# Fitting a nanobody to a HIT domain protein

The nanobody covers a mixed surface of strand and loops on a HIT domain-containing protein from a Thiotrichaceae bacterium, where hydrophobic side chains lie beside histidines and accessible backbone. All structures and outcomes here are predictions from a model, untested by experiment.

Target sequence: MNSFFALNDGYPVTPLHTLIVPQRHIVSYFDLNPSEHKHLFPFLEKQRNRILKEDPTVTGFNIGINDGPDAGRSVHHLHIHLIPRRSGDMENPRGGVRGVIPEKQKYVKKMRLYKVIALPY

Starting nanobody: QVQLVESGGGLVQAGGSLRLSCAASGFTLRNAFVAWYRQAPGKEREWVAAITGGGGETKYADSVKGRFTISRDNAKNTVYLQMNSLKPEDTAVYYCYVMGSSDYWGQGTQVTVSA

Modelled complex:
Amino acid sequence: MNSFFALNDGYPVTPLHTLIVPQRHIVSYFDLNPSEHKHLFPFLEKQRNRILKEDPTVTGFNIGINDGPDAGRSVHHLHIHLIPRRSGDMENPRGGVRGVIPEKQKYVKKMRLYKVIALPY
Amino acid sequence: QVQLVESGGGLVQAGGSLRLSCAASGFTLRNAFVAWYRQAPGKEREWVAAITGGGGETKYADSVKGRFTISRDNAKNTVYLQMNSLKPEDTAVYYCYVMGSSDYWGQGTQVTVSA
């Protein structure tokens, strides 16, 4: 029934930084089987709730996967990062995961509309 | 430069005990995630037990809970799997796995439990 571990990250970005790791040894998020897909969200939600209960100062999370060597994978066992965030833990947190490319985290304050993408299929 | 050396496998009668060792060199196991996996003939490799964190939290697959104990000796930089009340169904190649800067697998050690 439970197909995942919850581990403390050995190099935490913030306190209670948690890794969600499948028990089956697989490398990529896209290698998850249907059963693992069904159980992943409830397990991740359980870990989020545990963290919120343990530390009420947590106000948000970054959730991410370094899927592939060019995305920064260093461990060849799928691990989903659950990184708790708190007020004041970074001067300019806006942009969030955009900061995987540091100079792209911030964006110029201009009125922009999201472009509709037409898929020519 | 990281090495994992497994030992302690062998042939044992049902109801017997074995202790597997996984000794690490080139890094410390102190805060590492360390797990034992096993693969029986004709089956997929499956997780058996894990030890995590500085507090040494342990977890076990349902099939081994109460019979197997994982532990860590930081002075010897070694993780152990104590296997008690062994059953023929425990027959497999046992692998030590460590999550670090890369994947680290031991070579595997054969455990055979005779009826």

Numbering is sequential along each chain, not by an antibody scheme, and residues belong to the nanobody unless marked as the target's.

At the start, F33, W47, A50 and T52 together cover target F5 and L7, while Y37 hydrogen-bonds to the backbone of target Q23. M99 rests on target V21 and V75, and Y97, D103 and W105 meet the group of target histidines H25, H76 and H77.

## M99F+G100R+S101Y

By the model, M99F+G100R+S101Y in CDR3 is more likely to bind than the start, and becomes the best design so far. F99 keeps methionine's contacts and adds target L7, L19 and H77. Where serine only grazed the surface, Y101 lies against target Y11 and makes a backbone hydrogen bond to target S74. R100 hardly touches, so the two rings plausibly supply the gain by burying more surface.

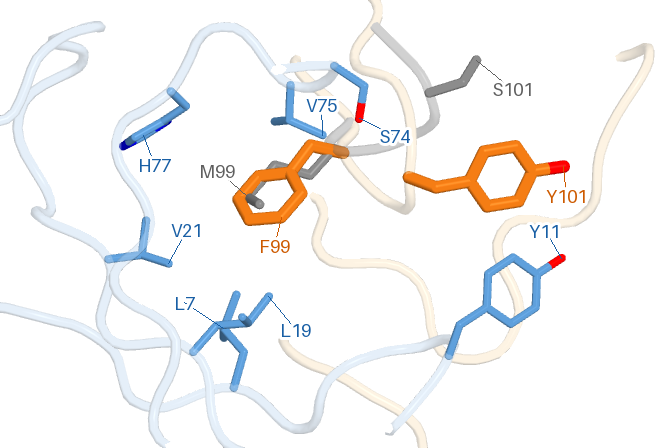
M99F and S101Y (old side chains gray, new orange) with target L7, Y11, L19, S74 and H77 in blue. Dashes in these pictures mark polar contacts in a single prediction; the text goes by what most predictions agree on, which may be fewer bonds.

## F33L+Y97I

F33L+Y97I makes predicted binding far less likely and is dropped. The edits remove the CDR1 ring covering target F5 and L7 and the CDR3 ring against target H25 and H77. Aliphatic side chains may match these surfaces poorly, but no reliable pose emerges to show it.

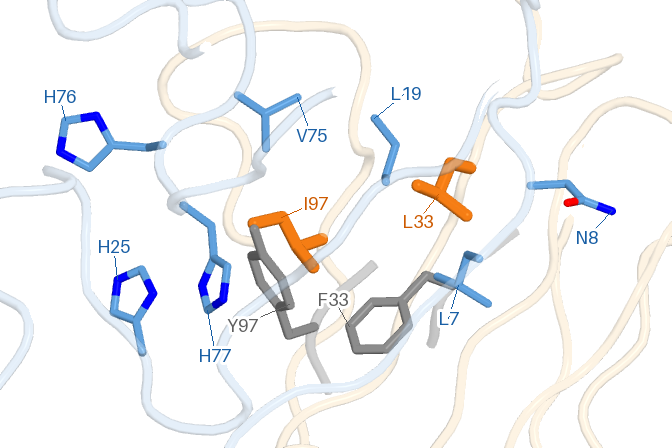
Y97I and F33L near target L7, H25 and H77.

## A50P+F99S+Y101K

The model finds A50P+F99S+Y101K far less likely to bind than the best design so far, and cannot place it confidently. Serine is probably too small and polar for the hydrophobic patch under F99, and lysine lacks the ring that met target Y11. Proline may also distort CDR2 beside target F5.

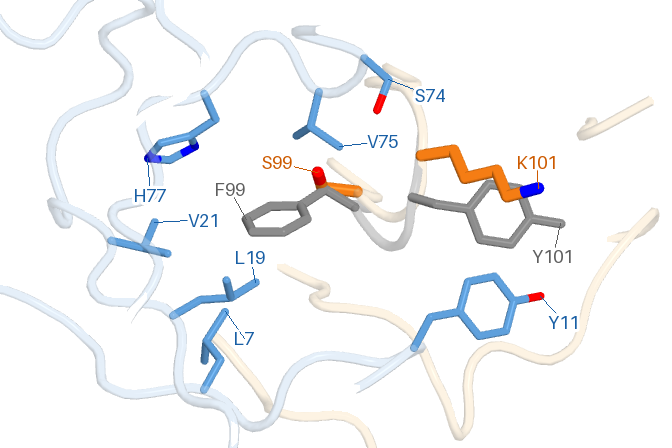
F99S and Y101K, laid onto the earlier pose, with target Y11, L19, V21 and V75.

## F33S+F99S+D103N

With F33S+F99S+D103N, the computed likelihood of binding falls sharply and the pose is uncertain. Two serines replace rings that covered target F5, L7 and their hydrophobic neighbours. Asparagine also removes the charge from CDR3's D103, which hydrogen-bonded to both backbone and side chain of target H76.

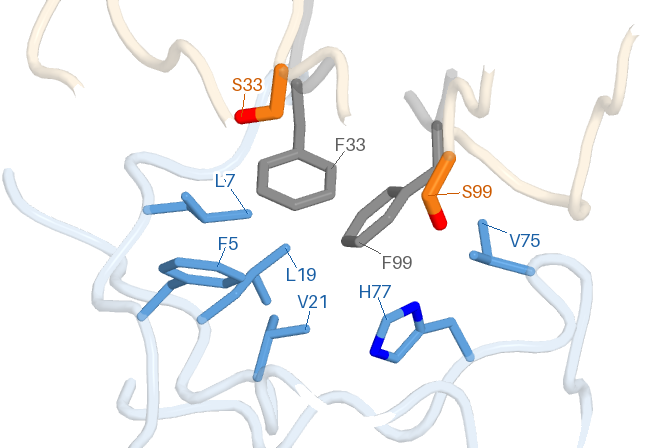
F99S and F33S, laid onto the earlier pose, with target F5, L7 and V21.

## F33W+Y97L+F99W

F33W+Y97L+F99W is predicted to be much less likely to bind. Tryptophan may be too bulky for the two phenylalanine sites, while leucine gives up the ring against target H25 and H77. Without a dependable pose, both explanations remain tentative.

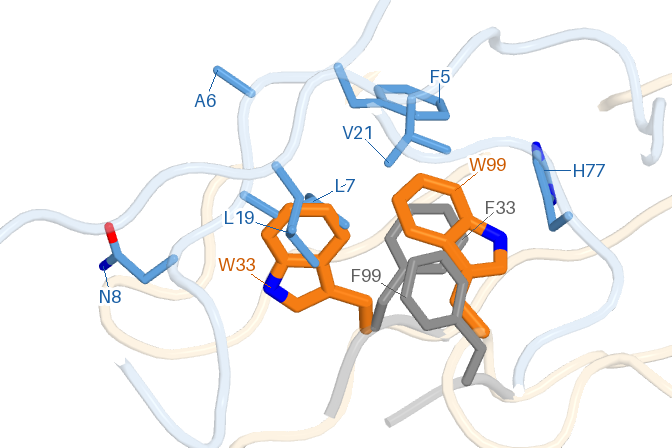
F99W and F33W, laid onto the earlier pose, with target F5, L7, L19 and V21.

## A50E+Y101D

Binding is far less likely for A50E+Y101D, according to the model, which finds no convincing placement. A50 sat against target F5 and Y101 against target Y11. Carboxylates are costly to strip of water, and those aromatic partners probably offer little in return.

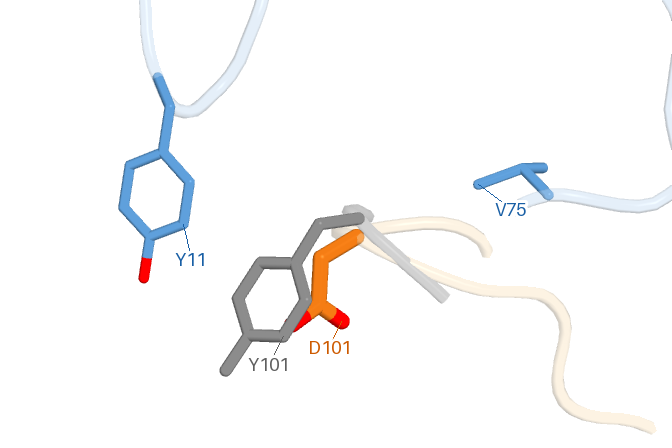
Y101D, laid onto the earlier pose, with target Y11 and V75.

## Y97R+F99S+Y101S

Y97R+F99S+Y101S also leaves the nanobody far less likely to bind in the model, with no trustworthy pose. CDR3 loses the rings that met the target's histidines, hydrophobic patch and Y11, so the loss cannot be assigned to one edit.

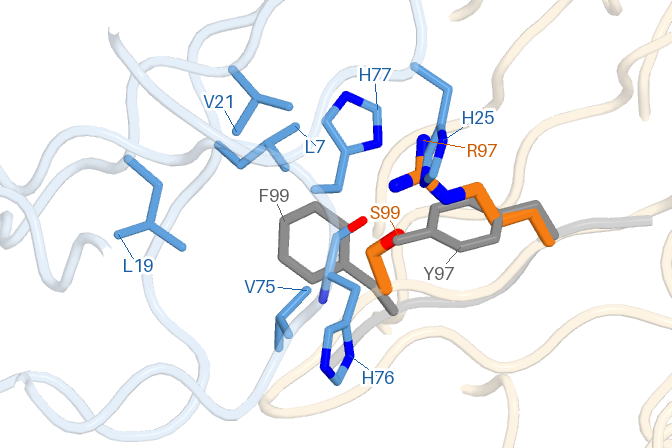
F99S and Y97R, laid onto the earlier pose, with target V21, H25, V75 and H77.

## F33L+D103T

For F33L+D103T, the predicted chance of binding is much lower. L33 still covers target F5 and L7, although T52 loses target L7. T103 only brushes the target loop and forfeits aspartate's hydrogen bonds to target H76, the likelier source of harm.

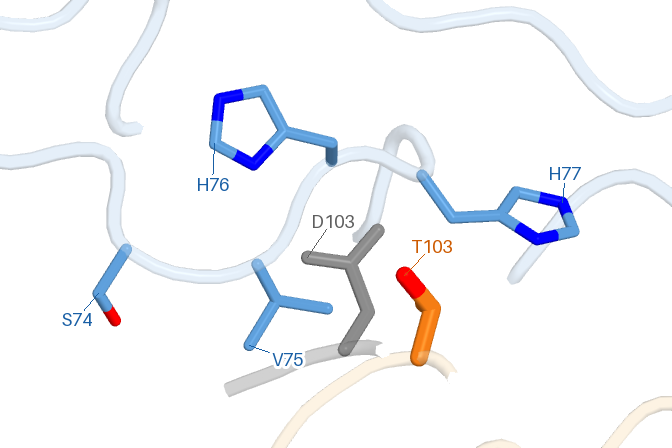
D103T beside target V75, H76 and H77.

## G53N+S102L

G53N+S102L is more likely to bind, by the model, and both edits join M99F+G100R+S101Y in the best design so far. In CDR2, glycine had no steady partner, whereas N53 rests on target N8 and hydrogen-bonds to its backbone, a natural role for an amide. In CDR3, the larger L102 turns a glancing contact with target S74 into packing. Either edit could be responsible.

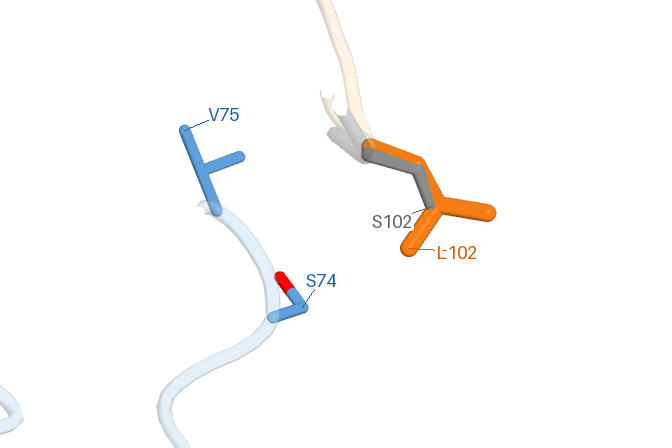
S102L beside target S74 and V75.

## F33L+D103E

F33L+D103E leaves the modelled likelihood of binding about unchanged and is not carried forward. L33 retains target F5 and L7. E103 keeps the bond to the backbone of target H76 and exchanges the side-chain bond for one to target H25. K59 and Y97 gain hydrogen bonds, while Y101 and L102 let go of target S74. Leucine thus seems tolerable at 33, which casts suspicion on its earlier partners, Y97I and D103T.

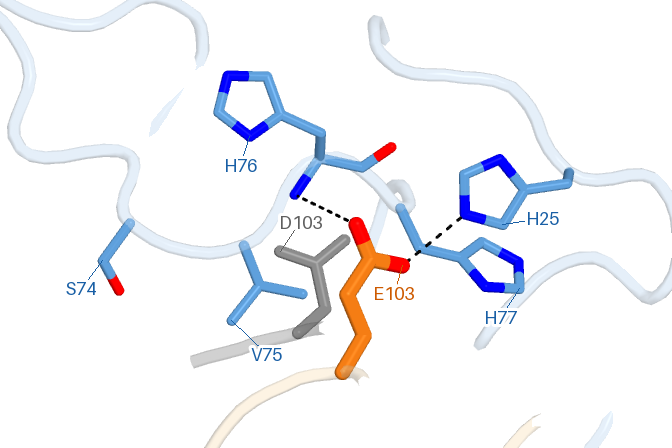
D103E with target H25, V75 and H76.

## N53G+Y97F+Y101V

The model makes N53G+Y97F+Y101V far less likely to bind. G53 abandons target N8, and T52 loses target L7. F97, lacking the hydroxyl, keeps target H77 but not H25. V101 still meets target Y11 but loses the backbone bond to target S74. These modest losses may add up.

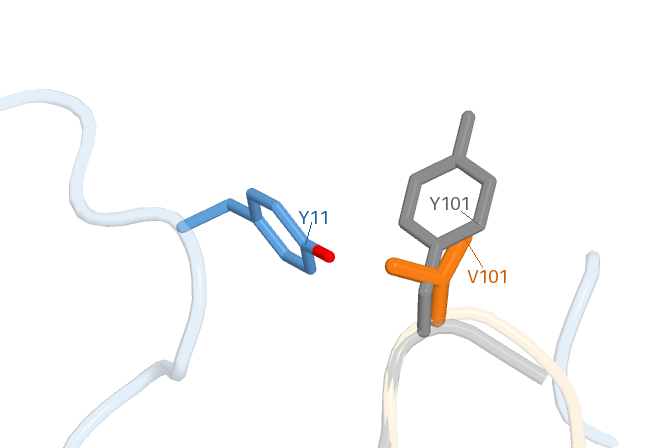
Y101V beside target Y11.

## N53V+L102R

N53V+L102R greatly reduces the predicted chance of binding. Valine has no polar side-chain group for the backbone of target N8 and makes no steady contact. Arginine merely skims target S74, where leucine packed, so both contacts won by G53N+S102L disappear.

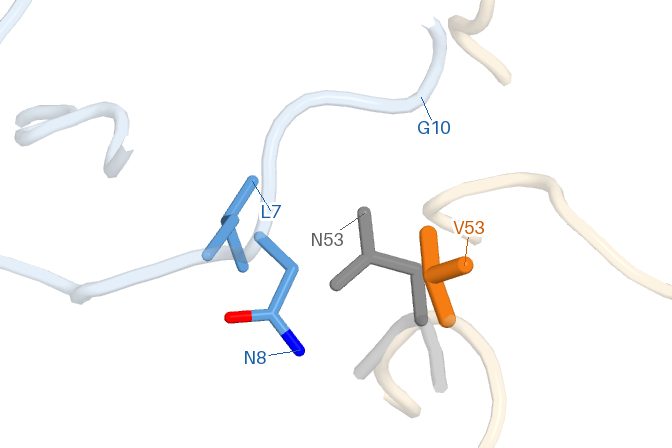
N53V near target L7, N8 and G10.

## F33L+N53E+F99L

F33L+N53E+F99L is computed to be far less likely to bind. L33 keeps its partners, and E53 retains the bond to the backbone of target N8 without the packing. L99 shifts from target L19, V21 and V75 to target F5 and H77. R100 gains a bond to target N8, apparently too little to offset that shift and the contacts lost from T52, Y101 and L102.

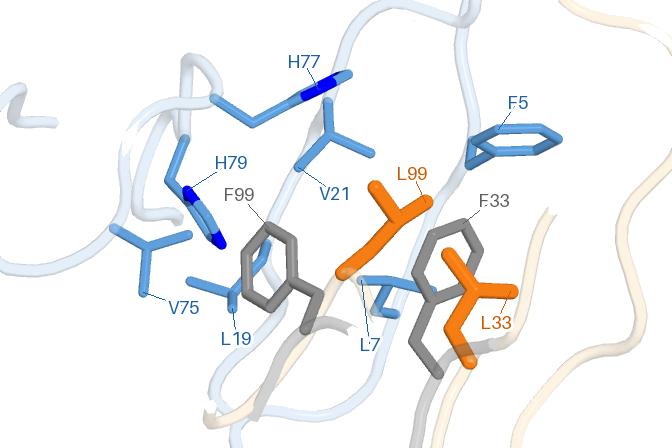
F99L and F33L with target F5, L7, V21, V75 and H77.

## T52I+G55E+F99I

T52I+G55E+F99I raises the modelled likelihood of binding and becomes the best design so far. In CDR2, I52 adds target F5 to threonine's contact with target L7, plausibly a better hydrophobic match, while position 55 still has no steady partner. I99 keeps only target V75. Y97 gains a hydrogen bond to target H77, but Y101 loses its bond to target S74 and D103 its bond to the side chain of target H76. These mixed changes do not fully explain the gain.

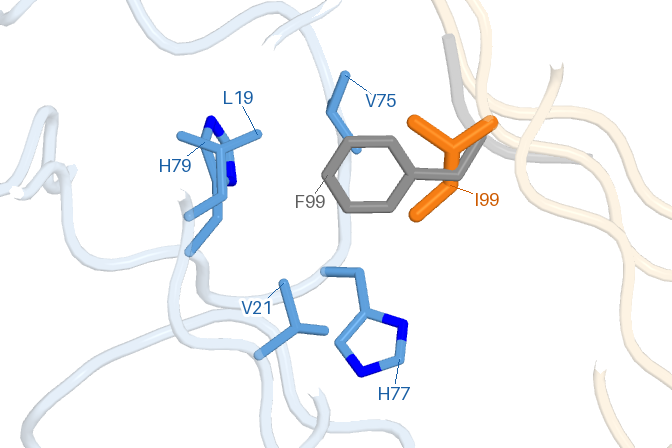
F99I with target L19, V21 and V75.

## N53V+I99F+R100P

By the model, N53V+I99F+R100P is less likely to bind. F99 spreads across the hydrophobic patch again and D103 regains its bond to target H76. However, V53 releases target N8, Y97 loses its bond to target H77, and L102 leaves target S74. P100 scarcely reaches the target and may constrain CDR3. Broader packing at 99 evidently does not guarantee a gain.

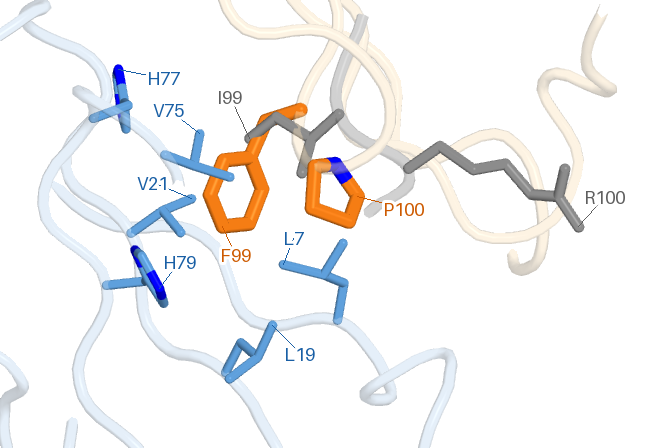
I99F and R100P with target L7, L19, V21, V75 and H79.

## F33W+L102R+D103Q

Predicted binding becomes far less likely with F33W+L102R+D103Q, and no reliable pose remains. Tryptophan may crowd target F5 and L7, arginine replaces the leucine against target S74, and glutamine removes the carboxylate beside target H76.

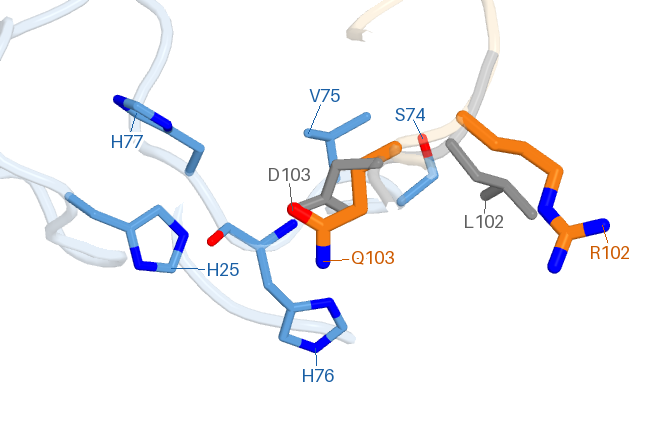
D103Q and L102R near target S74, V75 and H76.

## What this target wants from a binder

The overall best design carries T52I+G53N+G55E+M99I+G100R+S101Y+S102L. By the model, it is far more likely to bind than the start, and its interface is confidently predicted.

Final nanobody: QVQLVESGGGLVQAGGSLRLSCAASGFTLRNAFVAWYRQAPGKEREWVAAIINGEGETKYADSVKGRFTISRDNAKNTVYLQMNSLKPEDTAVYYCYVIRYLDYWGQGTQVTVSA

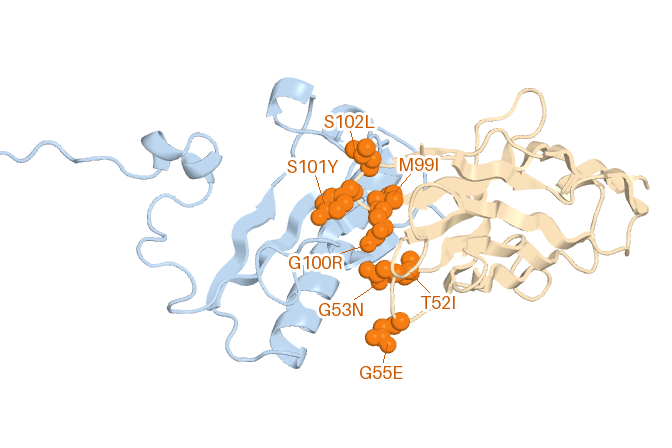
The final complex, with the target pale blue, the nanobody pale orange and side chains that differ from the start as orange spheres.

Along the target's strand, the predictions favor hydrophobic cover for F5 and L7, supplied by nanobody F33, W47, a small A50 and I52, with an asparagine at 53 to bond to the backbone of target N8. Leucine appears tolerable at 33.

Over the loops, they favor tyrosines at 97 and 101 against target H77 and Y11, isoleucine or phenylalanine at 99 against target V75, leucine at 102 against target S74, and a carboxylate at 103 for target H76. Framework Y37 and W105 meet target H25 but are never varied.

The predictions disfavor variants with serine or tryptophan at 33 or 99, proline or glutamate at 50, arginine at 102, an uncharged residue at 103, or replacements for N53, Y97 or Y101. Because every variant combines edits, each of these preferences is an inference from the overall pattern.